Changing a minibinder against a Nostoc HEPN domain protein

The target was a HEPN domain-containing protein from Nostoc.

Target sequence: MDEIASLRVLNKLSVPDPKAKITLRRHIYVGVIACLETYLSDAFINTVLSNKDYLSSFFTSFKDFKEQKLGMNELLDVAIKAEEIANKAMLEVLYHNLPKVNKMYESTLNIVFPNFYEIQKAVSIRHDLVHRNGKTKEGKEIIIDDMMVDDIISKVESFISEIDQRLNEKDNLNA

Starting minibinder: MSRRERRRRRRRRRAEFWSPRVAEQVDLLRKLAPQSEDAFGDSADPEEQEEILDAAEDRLERILEEEE

Predicted starting complex, target first:
């Protein structure tokens, strides 16, 4: 949240050079998605590792573990190093993969994401900004204006706030 | 006393001395084993599977207490 507030301040800066302003907006856009990823990762990992029931639910529901054919020796290793193994697995998730992360939150924490269609579109735009030099797959220039930046900041803030509120509600009920 | 009853009695006695940490990890092991295809090897006999679990719980307890 503090990082998103800083990005909003940067978006309001007066930048006389039009090319520099375009570059700044692109960096802010990428940064907003990175803030979302960091929030979703930190919130999930901290919540799962703070509660043995959530940790158990993570292991029984996470597809990568369910698809493994683990013998008893491997299951003993999981039981011995449960927090370490879970932490490693959660850190390897790509948190911009919102459909997968939504399923993780639902199956482990019983939290269903608010609608994320527009944010998923922004994730795709971020991919092109980083990996296609600001152009679509078809070679078309991606133009990011101040409205697009303000819009994604607001949508990500709202999305995070709803998830954070649902996490806080669970803490109060479990406390 | 049947073989099943003797096993339950021994397990109850061991569980009385488990630390909270050991009890939690034993619970996790018991939740994961049924969903894993290879946990019990070729055994389909419920009695044999329970013996395998009891042995695994004993091993888990020893390992966790040595790490403390």
């Amino acid at each position: 949240m503090d990082e998103i507030a800083s990005l909003r301040v940067l978006n309001k800066l007066s930048v006389p050079d039009p090319k520099a302003k375009i570059t700044l907006r692109r960096h802010i856009y990428v940064g907003v998605i990175a803030c979302l990823e960091t929030y979703l990762s930190d919130a999930f990992i901290n919540t799962v590792l703070s509660n043995k029931d959530y940790l158990s639910s993570f292991f029984t529901s996470f597809k990568d573990f369910k698809e493994q054919k683990l013998g008893m020796n491997e299951l003993l290793d999981v039981a011995i190093k449960a927090e370490e193994i879970a932490n490693k697995a959660m850190l390897e998730v790509l948190y911009h993969n919102l459909p997968k992360v939504n399923k993780m939150y639902e199956s482990t924490l019983n939290i269903v994401f608010p609608n994320f269609y527009e944010i998923q579109k922004a994730v795709s735009i971020r991919h092109d900004l980083v990996h296609r030099n600001g152009k679509t797959k078809e070679g078309k220039e991606i133009i990011i204006d101040d409205m697009m930046v303000d819009d994604i900041i607001s949508k990500v803030e709202s999305f995070i706030s709803e998830i954070d509120q649902r996490l806080n509600e669970k803490d109060n009920l479990n406390a | 006393m049947s073989r099943r009853e003797r096993r339950r009695r021994r397990r109850r006695r061991r569980a009385e001395f488990w630390s909270p940490r050991v009890a939690e990890q034993v619970d996790l092991l018991r939740k994961l084993a049924p969903q894993s295809e290879d946990a019990f090897g070729d055994s389909a006999d419920p009695e044999e599977q329970e013996e395998i679990l009891d042995a695994a719980e004993d091993r888990l307890e020893r390992i966790l207490e040595e790490e403390e």

All structures and binding effects described here were predicted by a model, and none was measured in an experiment.

The first step was Q25H+L32W. In the binder's second helix, Q25 hydrogen-bonded to the backbone of the target's A79, and L32 rested against the target's F59 and T60. Predicted affinity fell sharply, and the starting sequence remained the working design. The model could not place the variant with confidence. Tryptophan may have been too bulky here, though the histidine could also have been responsible.

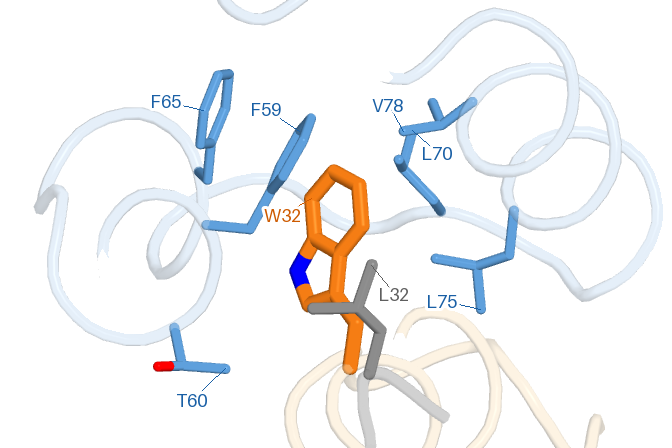
L32W beside target residues F59, T60, L75 and V78, with the old side chain gray, the new one orange and the target's residues blue. In every panel, a dashed line is a polar contact in that particular model; a bond that most other predictions lack is treated as absent in the text.

Step 2 tried L29S+E37Q. L29, in the second helix, touched the target's L75, while E37, in the following loop, formed a salt bridge with the target's K69. This pair was predicted to be very harmful and was dropped. No reliable binding arrangement emerged. Putting a small polar serine against a hydrophobic surface was a plausible cause, but the charge was removed at the same time.

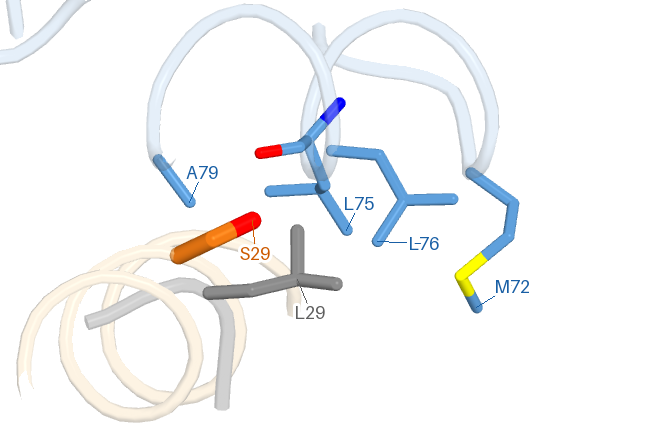
L29S with target residues M72, L75, L76 and A79.

Step 3 made a single change, P34A, at a second-helix position with no lasting target contact. Predicted affinity rose, and this became the working design. Alanine made no steady contact either, but L29 now reached the target's L76, and L32 traded the target's T60 for L75 and V78. Proline lacks the backbone NH that hydrogen-bonds within a helix, so replacing it may have let these leucines settle better.

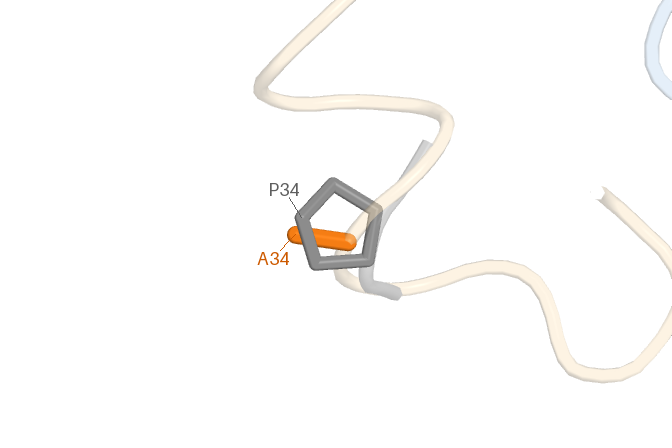
P34A, with no target residue near enough to draw.

In step 4, E24R+A39V, the binder's E24 had lain against the target's K52, and the backbone of loop residue A39 had hydrogen-bonded to those of the target's L70 and M72. The variant was predicted to bind more weakly and was set aside. Arginine put a positive charge near K52. Valine touched the target's G71, M72 and L75, but the backbone bonds disappeared, as did the R21 and E37 salt bridges and F40's contact. Charge repulsion, a displaced loop or both could explain the result.

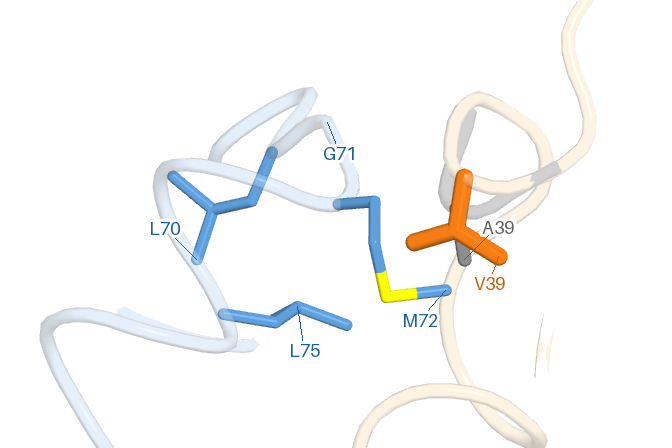
A39V with target residues L70, G71, M72 and L75.

Step 5, F40S, replaced a loop phenylalanine that leaned on the target's M72. Predicted affinity dropped steeply, so F40 stayed. The variant's position on the target was uncertain. Aromatic rings pair well with methionine, and this one may also have supported the loop in a way serine could not.

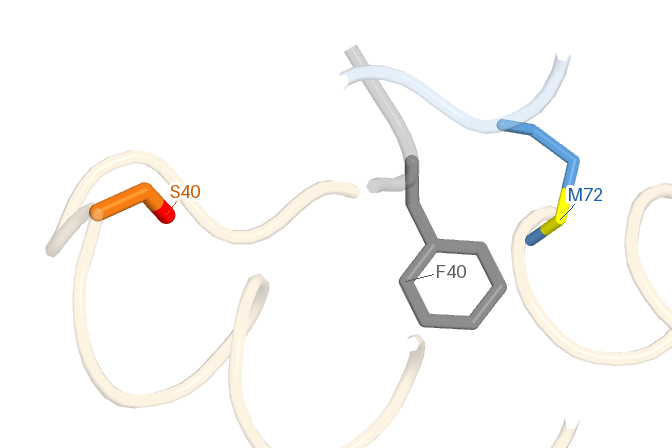
F40S near the target's M72, with the variant superimposed on the earlier design's pose.

Step 6 was R59S, in the third helix, where the arginine lay along the target's L76. It was predicted to bind much more weakly and was not kept. Serine hardly reached L76, L29 lost its contact there too, and R21's salt bridge to the target's E83 broke. Arginine's long carbon stem had probably helped cover this leucine.

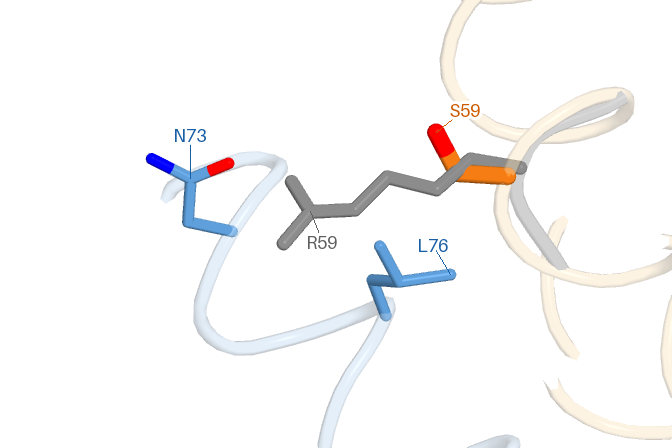
R59S with target residues N73 and L76.

Step 7 combined S36E+E37R+L53I+L60R. In the loop, S36 hydrogen-bonded to the backbone of the target's L70, and E37 paired with its K69. In the third helix, L53 grazed the target's M72, and L60 sat against its L76, A79 and I80. The set was predicted to be severely harmful and was discarded. The model found no dependable pose. Arginine on a hydrophobic patch and arginine beside a lysine both looked unfavorable, but neither was tested alone.

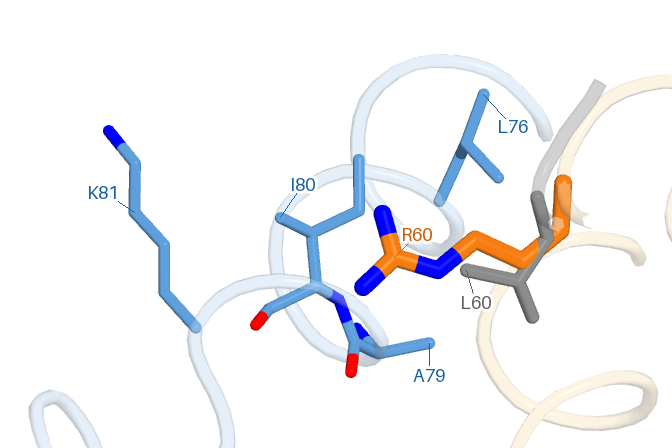
L60R with target residues L76, A79 and I80, the variant overlaid on the earlier design's pose.

Step 8 tried D38S+I63T. Loop residue D38 touched the target's K69, and I63, in the third helix, touched its I80. The variant was predicted to bind more tightly, and both changes entered the working design. Serine stayed against K69 and added a hydrogen bond to its backbone, while threonine still met I80. Q35 gained a hydrogen bond to the backbone of the target's T60, and L53 closed on its M72. These gains perhaps outweighed the loss of E37's salt bridge, though neither change could be credited separately.

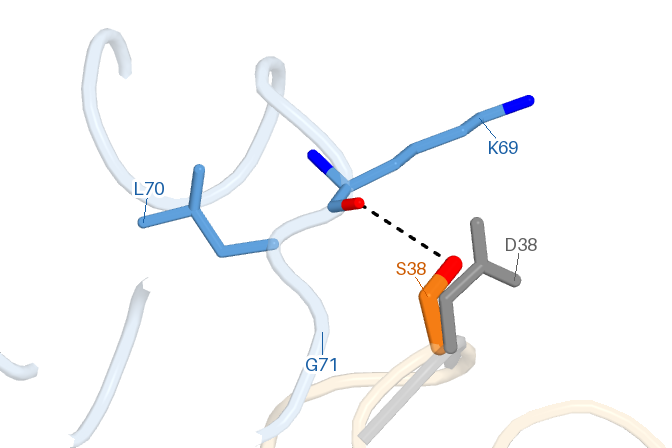
D38S with target residues K69, L70 and G71.

Step 9, F40W, enlarged the ring beside the target's M72. Predicted affinity was essentially unchanged, and the working design kept phenylalanine. Tryptophan preserved the contact, although L53 left M72 and K31 lost a hydrogen bond to the target's S56. Either aromatic ring seemed able to do what serine had not.

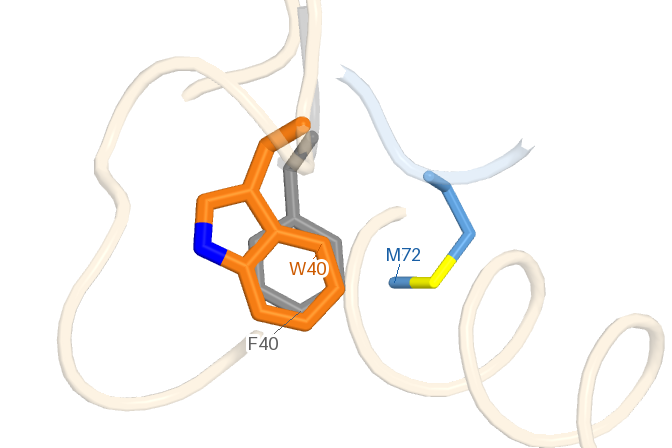
F40W beside the target's M72.

Step 10 was E24Q+L32V+L53F+E67G. E24 touched the target's K52, L32 its F59, L75 and V78, and L53 its M72, while E67, near the binder's end, only brushed its I80. Predicted affinity fell a long way, and none of the changes was retained. The complex could not be modelled confidently. Valine may have been too short for the hydrophobic site that leucine filled, but the other changes left the cause open.

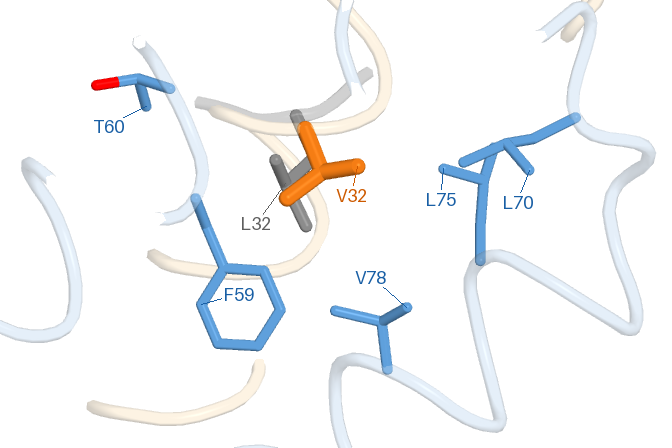
L32V with target residues F59, L75 and V78.

In step 11, R21K+A56G, the second-helix R21 had formed a salt bridge with the target's E83, and the third-helix A56 had sat against its M72. Much weaker binding was predicted, and the pair was rejected. Lysine scarcely reached E83, and glycine only skimmed the target's M72 and L76. L29 picked up M72, but L53 lost it and L60 lost L76. Glycine removes a methyl group and tends to destabilize helices, so it may have loosened this packing, with the shorter lysine possibly contributing.

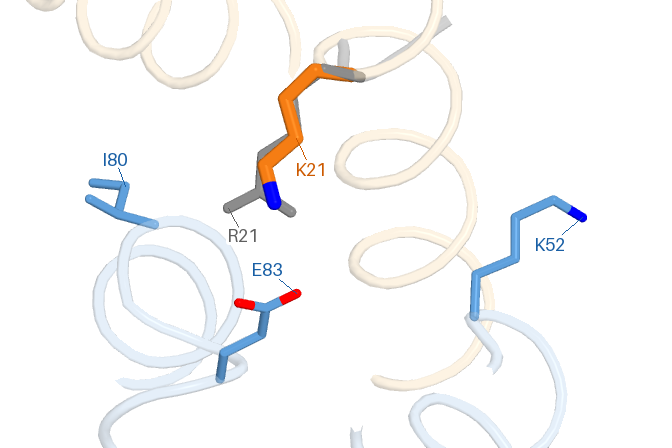
R21K with target residues K52, I80 and E83.

Step 12 brought F17R+E24D+S36N+T63I. F17, in the first helix, had no steady target contact. E24 touched the target's K52, S36 bonded to its L70 backbone, and T63 touched its I80. Predicted affinity rose, and the whole set was carried forward. Aspartate formed a salt bridge with K52, and asparagine lay against L70 while hydrogen-bonding to the backbones of both L70 and the target's Q68. The restored isoleucine met I80, and R17 made no lasting contact. A39 exchanged its backbone bond to the target's M72 for packing, while K31's hydrogen bond and the contact of the binder's I52 with M72 were lost. The new polar bonds were a likely benefit, though no change was isolated.

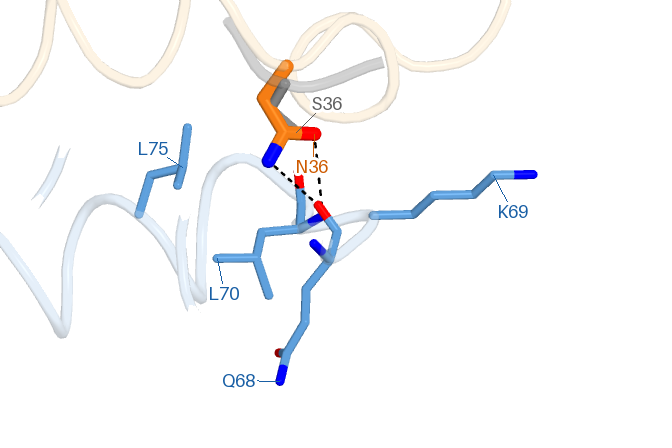
S36N with target residues Q68, K69 and L70.

Step 13 tried L28M+L29M+L64I+E67L. L28 lay against the target's S56 and F59, L29 against its L75 and L76, and L64 and E67 just grazed its I80. The combination was predicted to be harmful and was left behind. M28 touched the target's L55, F59 and A82, but M29 kept only L76, and L32 lost the target's V78. I64 made no steady contact, and L67 remained marginal. The flexible methionines may have fitted this surface less snugly than the leucines.

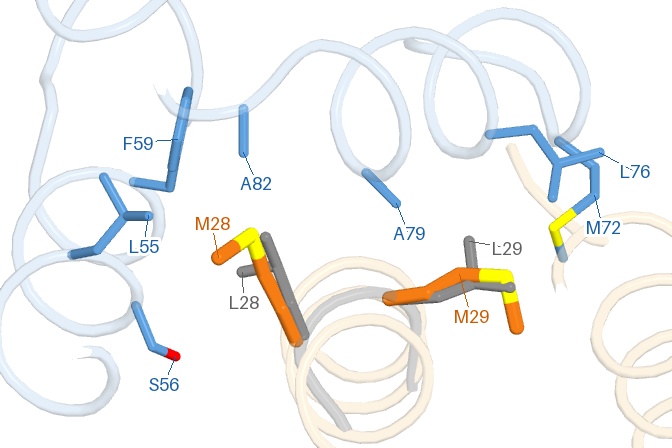
L28M+L29M with target residues L55, F59, L76 and A82.

Step 14 returned to F40W, with the phenylalanine now only brushing the target's M72. The change was predicted to be harmless but no improvement, and was not adopted. Tryptophan made fuller contact with M72 while A39 lost its own, so the two effects may have cancelled.

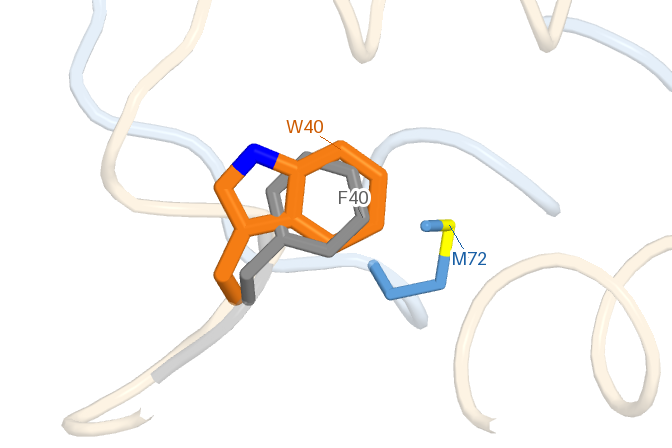
F40W with the target's M72.

Step 15, Q25A, replaced the glutamine that hydrogen-bonded to the backbone of the target's A79. Predicted affinity held about level, and the working design stood. Alanine packed against A79, K31 regained its bond to the target's S56, and L64 met its I80, while R21's salt bridge was lost. Neither that bridge nor the glutamine's bond appeared essential.

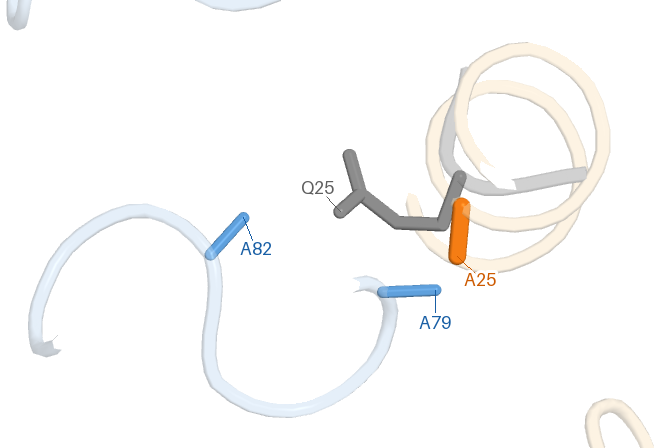
Q25A with target residues A79 and A82.

The best design came from step 12 and differed from the start by F17R+E24D+P34A+S36N+D38S. It was predicted to bind far more tightly, with a confidently modelled interface.

Final minibinder: MSRRERRRRRRRRRAERWSPRVADQVDLLRKLAAQNESAFGDSADPEEQEEILDAAEDRLERILEEEE

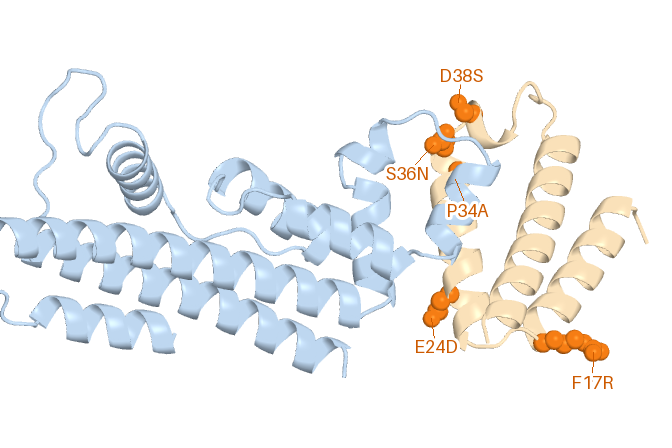
The final complex, with the target pale blue, the binder pale orange and side chains that differ from the start as orange spheres.

Against this target, the predictions favored covering the hydrophobic surface formed by F59, M72, L75, L76, V78, A79 and I80. The binder did so with leucines at 28, 29, 32 and 60, alanine at 56 and isoleucine at 63, where threonine also served. The clearest single-change evidence supported an aromatic ring at 40, the long arginine at 59 and alanine in place of proline at 34.

Around that surface, the favored design placed an acidic residue at 24 opposite the target's K52 and arginine at 21 opposite its E83. N36 and the backbone of A39 hydrogen-bonded to the target's loop backbone, with a small serine at 38 alongside, and position 25 accepted glutamine or alanine. The predictions argued against serine at 40 or 59. More tentatively, since these changes came in groups, they disfavored resizing the central leucines or making them polar, glycine at 56, valine at 39 and positive charges facing the target's K52 or K69.